# Substitutions in a minibinder against bacterial thymidylate kinase

The binder covers a broad surface of bacterial thymidylate kinase. One part is an extended N-terminal stretch with exposed aromatic, aliphatic and arginine side chains. The other is a helical face where hydrophobic residues lie among charged ones.

Target: MRGYRVGGWRSLRTRRCDGNQAVAGKDSFRVSLPAANIPWLTDLSGKFVVVEGPDGSGKSTQAARLVAMLREAGLEVVEVREPGGTPLGERLRAVLLDPETGEIDVRTEMLLYMASRAELVASRIRPALERGACVVADRFVSSTLAYQGAAGGLDQTAIRDAARAACGEVTPDLVAIFDVDESTAAGRMGLLRDRMEARGSAYHAAVRRGYHEQAELEPETHVLIDAARSLDHVFADFLGVLGARFGSPGVQSNSSPRNVEAK

Starting design, 76 residues in three helices: SDLTDEEREAAHQAALQFLAALVKPFAKEGSDEETVADVIADWVDKYFGDLTDDQKEQVYDAIMEEFRRHRREAEQ

Predicted complex (target, then binder):
């Protein structure tokens, strides 16, 4: 038997490691590898991509891999992170993430994140998008909805209204949510955590549910990626999501059906 | 969706381009071959599900040879 029933050819992959490969004398099918490039990567010019998830999800590694690939393909890429990314934002980051800041009202937290975000949009994100750069952000509005909203109890409508004020018409083209449970995320993190990640397991479960709710409500822009898998599996899945969202026709469709019938 | 033979071939070529490009960063970063093999096998099943098992194996073998080639180049 060539391994178990489902995906029998994969048991041959395992046996190939020991050199026992099938050799076909007649062949009606041949593989010819095309140039090793991803032509739709250049379609990310002028696009705003956000990576989301708890610390320990590997999201920053995945973003760094994407950025390197896009730059190799010739795109200008502007990387930003939140809170921060501007002189004002870095000072706000220091206040927001320092455990010694202590407890602050969740509305105050949200407004401080929005202040950092407004400055980042005005001075970095909007100008980059206008010149055709790709923007890759490590966290954006989805973080505030998950942390201050779902987990913190703040009204989601209030957060979305504040985001509209802070960002104007600048909204992400894709939010990739690197989904992982708290225990896996904690196992990947170092000894020290920021103020948001140091909270209890119930808080982190609520954050995760908040991300899931966003993907459910807006599935065309908010996509969950299983981040419990190896970093290489996760990166392949991440690129697959990008290809489906931004790529030209081929193995994919847009978030809306092509309307050949819908004329 | 019902694809013509030409559309199906174009989809296969796009998927081959994707996989061939995907293994380059894996090789440069020293990814474990067994993990890469699992990733490629998953994607062959996903994007070449219409192929026979022998054909899927040929796709897999071609992509894994491309990975090994990049790995040799990264090691100089």

The structures and outcomes here all come from computation, and none has been measured in an experiment. Each round modifies the best design so far and is compared with it.

## Round 1: L22F

L22F greatly reduces predicted binding. On binder helix 1, L22 rests against the target's F235 and A236. With phenylalanine there, the binder cannot be placed reliably, suggesting that the ring is too bulky for this spot.

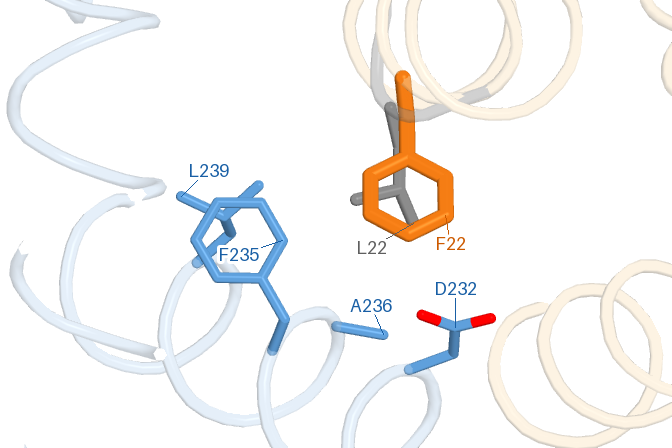
L22F near target F235 and A236, with the old side chain gray, the new one orange and target residues blue. Here and below, any dashes link polar atoms that lie close in one sampled model; the text follows the consensus of the predictions, so the two can differ.

## Round 2: Q17V+L22I

Q17V+L22I ranks far lower. Q17, also on helix 1, touches target P34 and P39 and hydrogen-bonds to N37. Valine cannot make that side-chain bond, while isoleucine moves the branch at position 22 nearer the backbone. Either could explain why no dependable complex emerges.

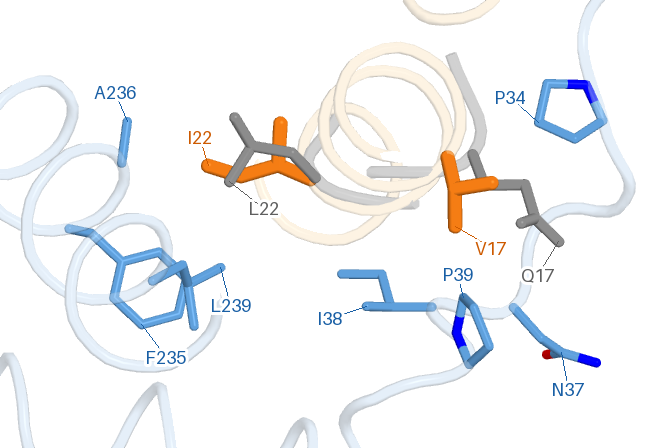
Q17V+L22I with target P34, N37, P39, F235 and A236.

## Round 3: E29I+Y60F

Predicted affinity rises with E29I+Y60F, and both substitutions carry forward. At the end of helix 1, I29 gives up glutamate's salt bridge to target R65 but still lies against that arginine, plausibly along its aliphatic stem. On helix 3, F60 keeps target W9 and loses R13 in this model, and binder L22 slips off target F235. These losses do not explain the gain, and neither substitution can take sole credit.

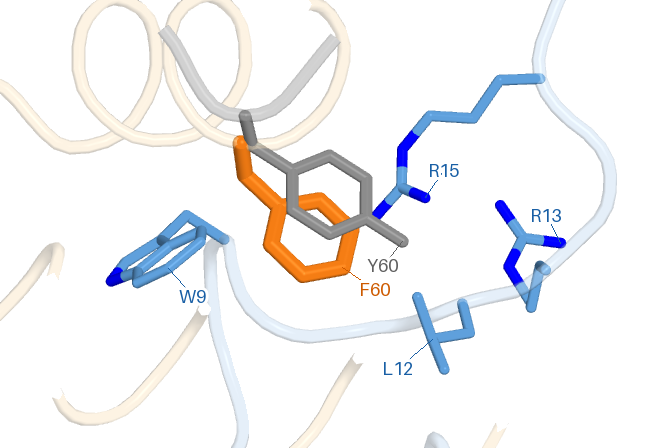
Y60F beside target W9 and R13.

## Round 4: L16E+L22A

L16E+L22A is expected to be a much weaker binder. On helix 1, L16 covers target V31 and P34, while L22 still meets A236. The variant has no trustworthy placement, perhaps because it puts a charge on one nonpolar patch and withdraws carbon from another.

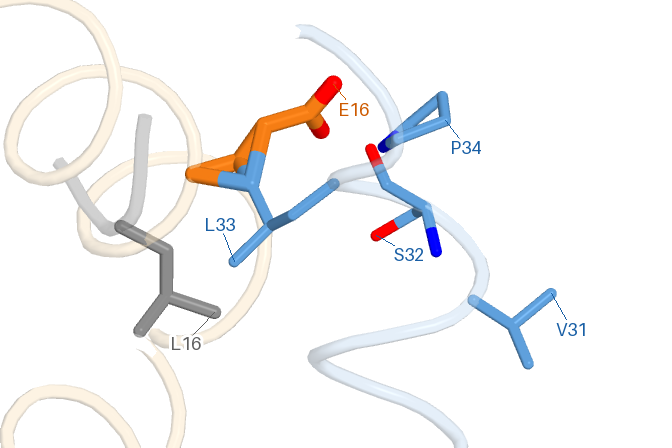
L16E alongside target V31 through P34.

## Round 5: K28Y

K28Y is predicted to be very harmful. In the best design so far, this helix 1 lysine forms a salt bridge with target E72. Tyrosine finds no lasting partner, and a new contact between binder F18 and target W40 does not compensate. The charge pair probably matters.

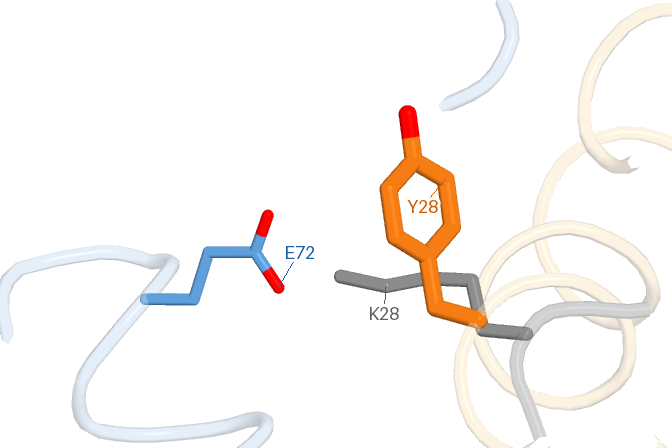
K28Y and target E72.

## Round 6: E34Q+E57R

E34Q+E57R ranks lower. On helix 2, E34 grazes target M1 and R2, whereas Q34 makes no consistent contact. On helix 3, E57 has a salt bridge to target R15. R57 instead hydrogen-bonds to target T14 and the backbone of W9, R10, L12 and R13, while binder D38 loses its hold on target R10 and H233. Extra hydrogen bonds may not repay lost salt bridges and added positive charge in an arginine-rich region.

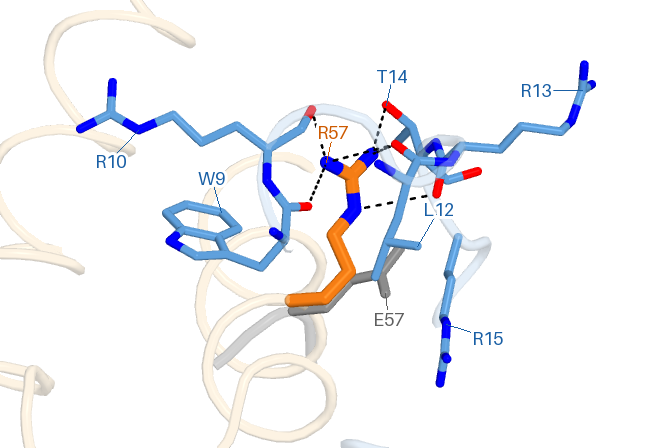
E57R among target W9, R10 and L12 through R15.

## Round 7: E34V+A62Q

With E34V+A62Q, predicted affinity falls sharply. E34 is peripheral, but A62 on helix 3 sits against target V31 and L33. A longer, polar glutamine may fit poorly there, although the uncertain pose and the paired substitution leave the cause open.

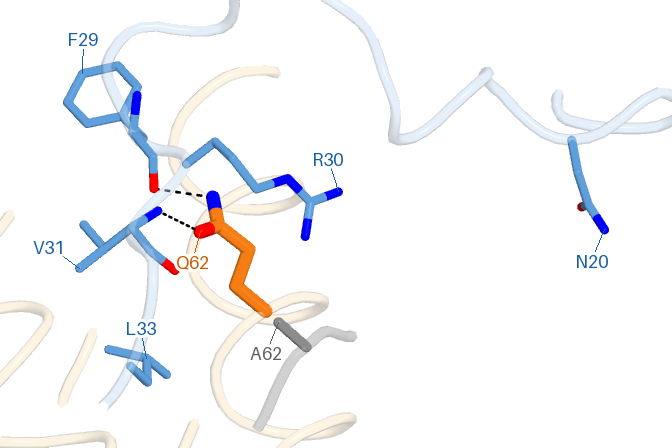
A62Q near target F29, V31 and L33.

## Round 8: D42E

D42E improves predicted binding and is kept. On helix 2, aspartate pairs with target R10 and R229. Glutamate retains only R229 and approaches the like-charged D237, while binder D38 also loses its bridge to R10. The longer side chain might meet R229 at a better angle, but the contacts alone do not account for the improvement.

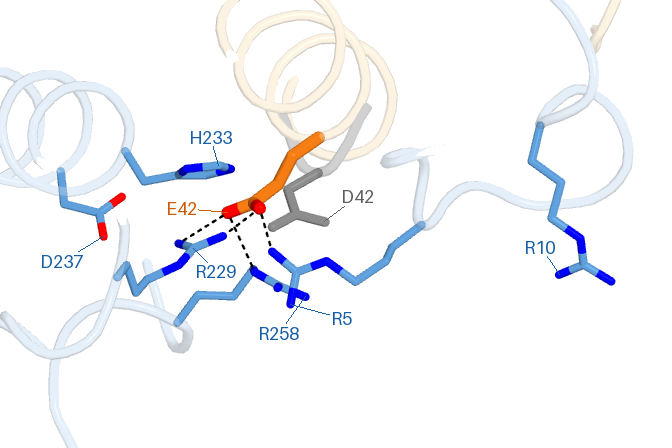
D42E with target R10, R229 and D237.

## Round 9: L22R+D45N

L22R+D45N drops far down the ranking. L22 again touches target F235 and A236, whereas D45 on helix 2 only brushes W9. No reliable arrangement is found for the variant. A large charged residue at the hydrophobic contact is the likelier culprit, though D45N is not tested alone.

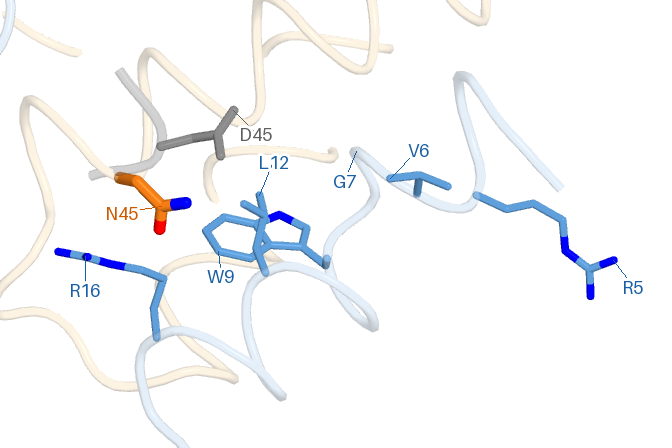
D45N near target R5, W9 and R16.

## Round 10: E33D

E33D reduces predicted binding. Neither acid at this helix 2 position holds a steady contact with the target, yet the binder shifts and its W43 reaches target G240. Aspartate's lower helix propensity could act indirectly, since no direct contact explains the result.

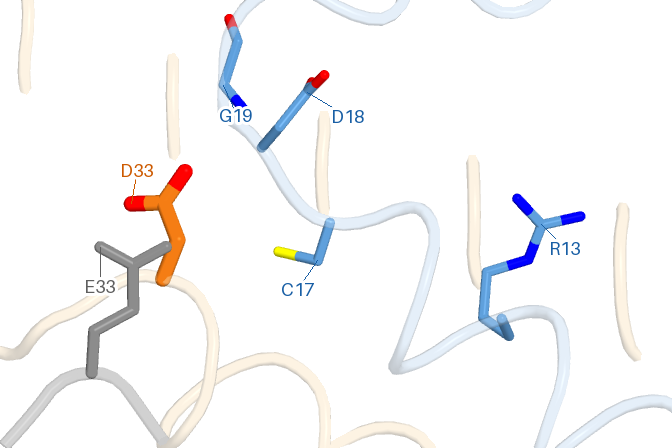
E33D with target R13, C17, D18 and G19.

## Round 11: E42I

Predicted affinity falls steeply with E42I. The salt bridge to target R229 disappears, and isoleucine only skims R10 and H233. Since both aspartate and glutamate pair with R229, this position appears to need a carboxylate, even with target D237 nearby.

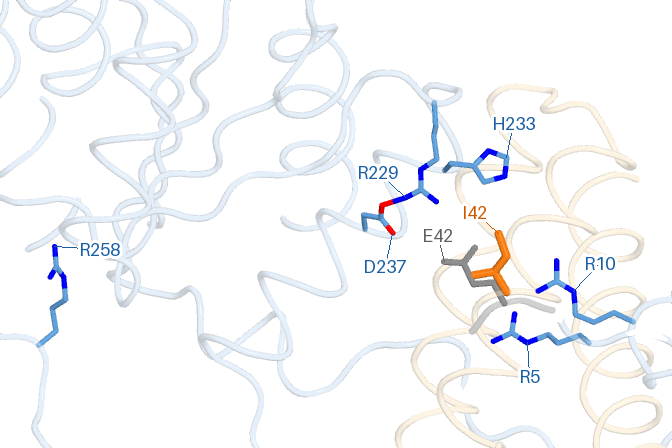
E42I among target R10, R229, H233 and D237.

## Round 12: A14Y

A14Y leaves predicted binding essentially unchanged and is not retained. Alanine on helix 1 has no regular partner, while tyrosine leans on target W40 and hydrogen-bonds to it. There seems to be room for a ring, but the added contacts bring no clear benefit.

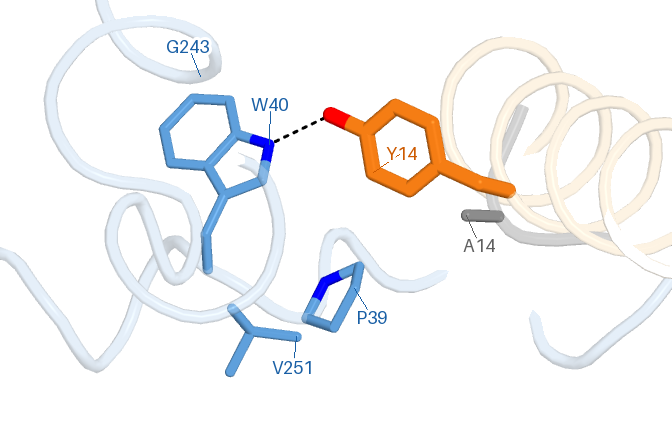
A14Y beside target P39 and W40.

## Round 13: F26Q+V36I

F26Q+V36I ranks much lower. F26 on helix 1 lies against target D232, which V36 on helix 2 scarcely reaches. The variant's placement is uncertain. Losing the ring or enlarging the valine might disturb how the two binder helices fit together at this surface.

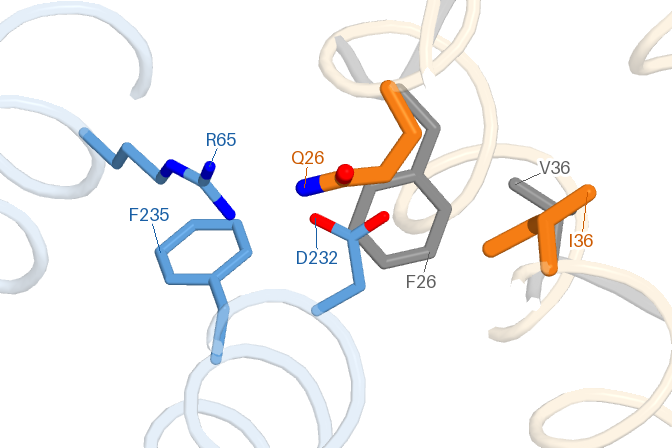
F26Q+V36I laid onto the earlier design's pose, near target R65, D232 and F235.

## Round 14: V39S

V39S is expected to weaken binding greatly. From helix 2, valine presses against target D232 and H233, and serine leaves no convincing complex. Although those partners are polar, the site seems to need valine's nonpolar bulk.

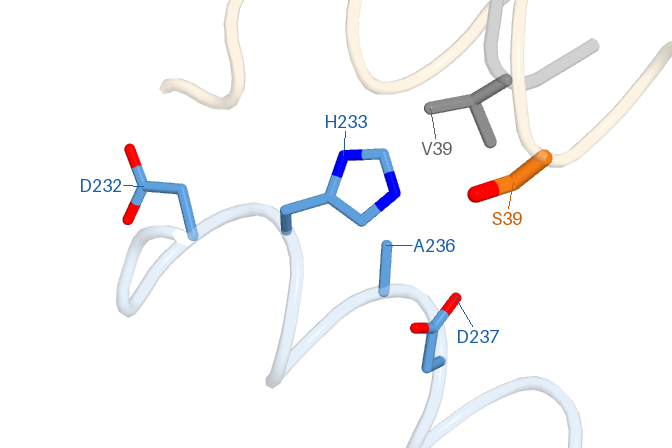
V39S facing target D232, H233 and A236.

## Round 15: P25F

P25F greatly improves predicted binding and is kept. Proline on helix 1 touches only target M69, whereas phenylalanine spans R65, M69 and F235. Binder I63 also gains contact with target L33. The ring plausibly fills a hydrophobic space between target helices, and removing proline may steady the binder's own helix.

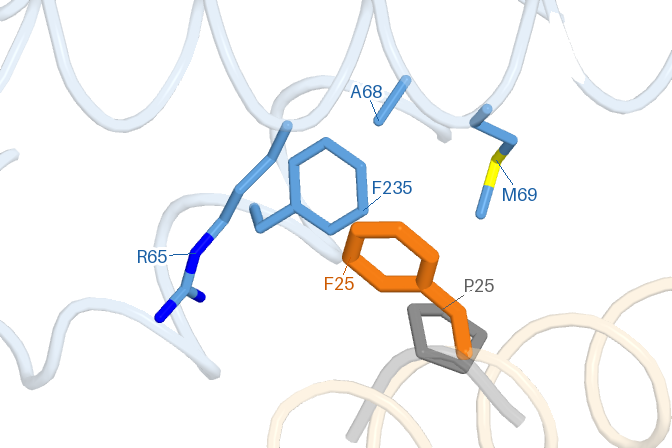
P25F with target R65, A68, M69 and F235.

## The final design: P25F+E29I+D42E+Y60F

The best design overall carries these four substitutions. It ranks far above the start, and its interface is predicted with confidence.

Final sequence: SDLTDEEREAAHQAALQFLAALVKFFAKIGSDEETVADVIAEWVDKYFGDLTDDQKEQVFDAIMEEFRRHRREAEQ

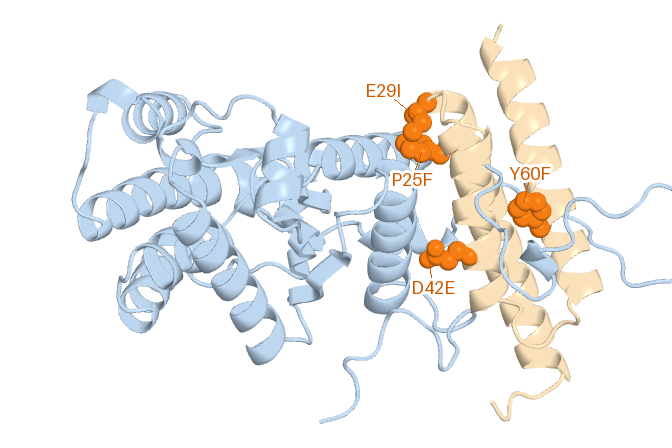
The final complex, with the target pale blue, the binder pale orange and the P25F+E29I+D42E+Y60F side chains as orange spheres.

## What this target wants from a binder

On the helical face, the predictions favor well-fitted hydrophobic side chains: binder F25 across target R65, M69 and F235, L22 against F235 and A236, and V39 against D232 and H233. Every variant that replaces L22 ranks far lower, though only L22F tests that position alone. The predictions also favor two charge pairs, binder K28 with target E72 and an acid at binder position 42, preferably glutamate, with target R229.

Along the N-terminal stretch, the favored design keeps binder L16 and a small A62 on target V31, Q17 hydrogen-bonded to target N37, and an aromatic residue at position 60 on target W9. Support for these choices, as for binder F26 and I29, comes only from paired substitutions.

The predictions argue against extra bulk at binder position 22, a small polar residue at 39, and breaking either charge pair. More tentatively, they discourage polar residues on the nonpolar patches and added positive charge near the target's N-terminal arginines.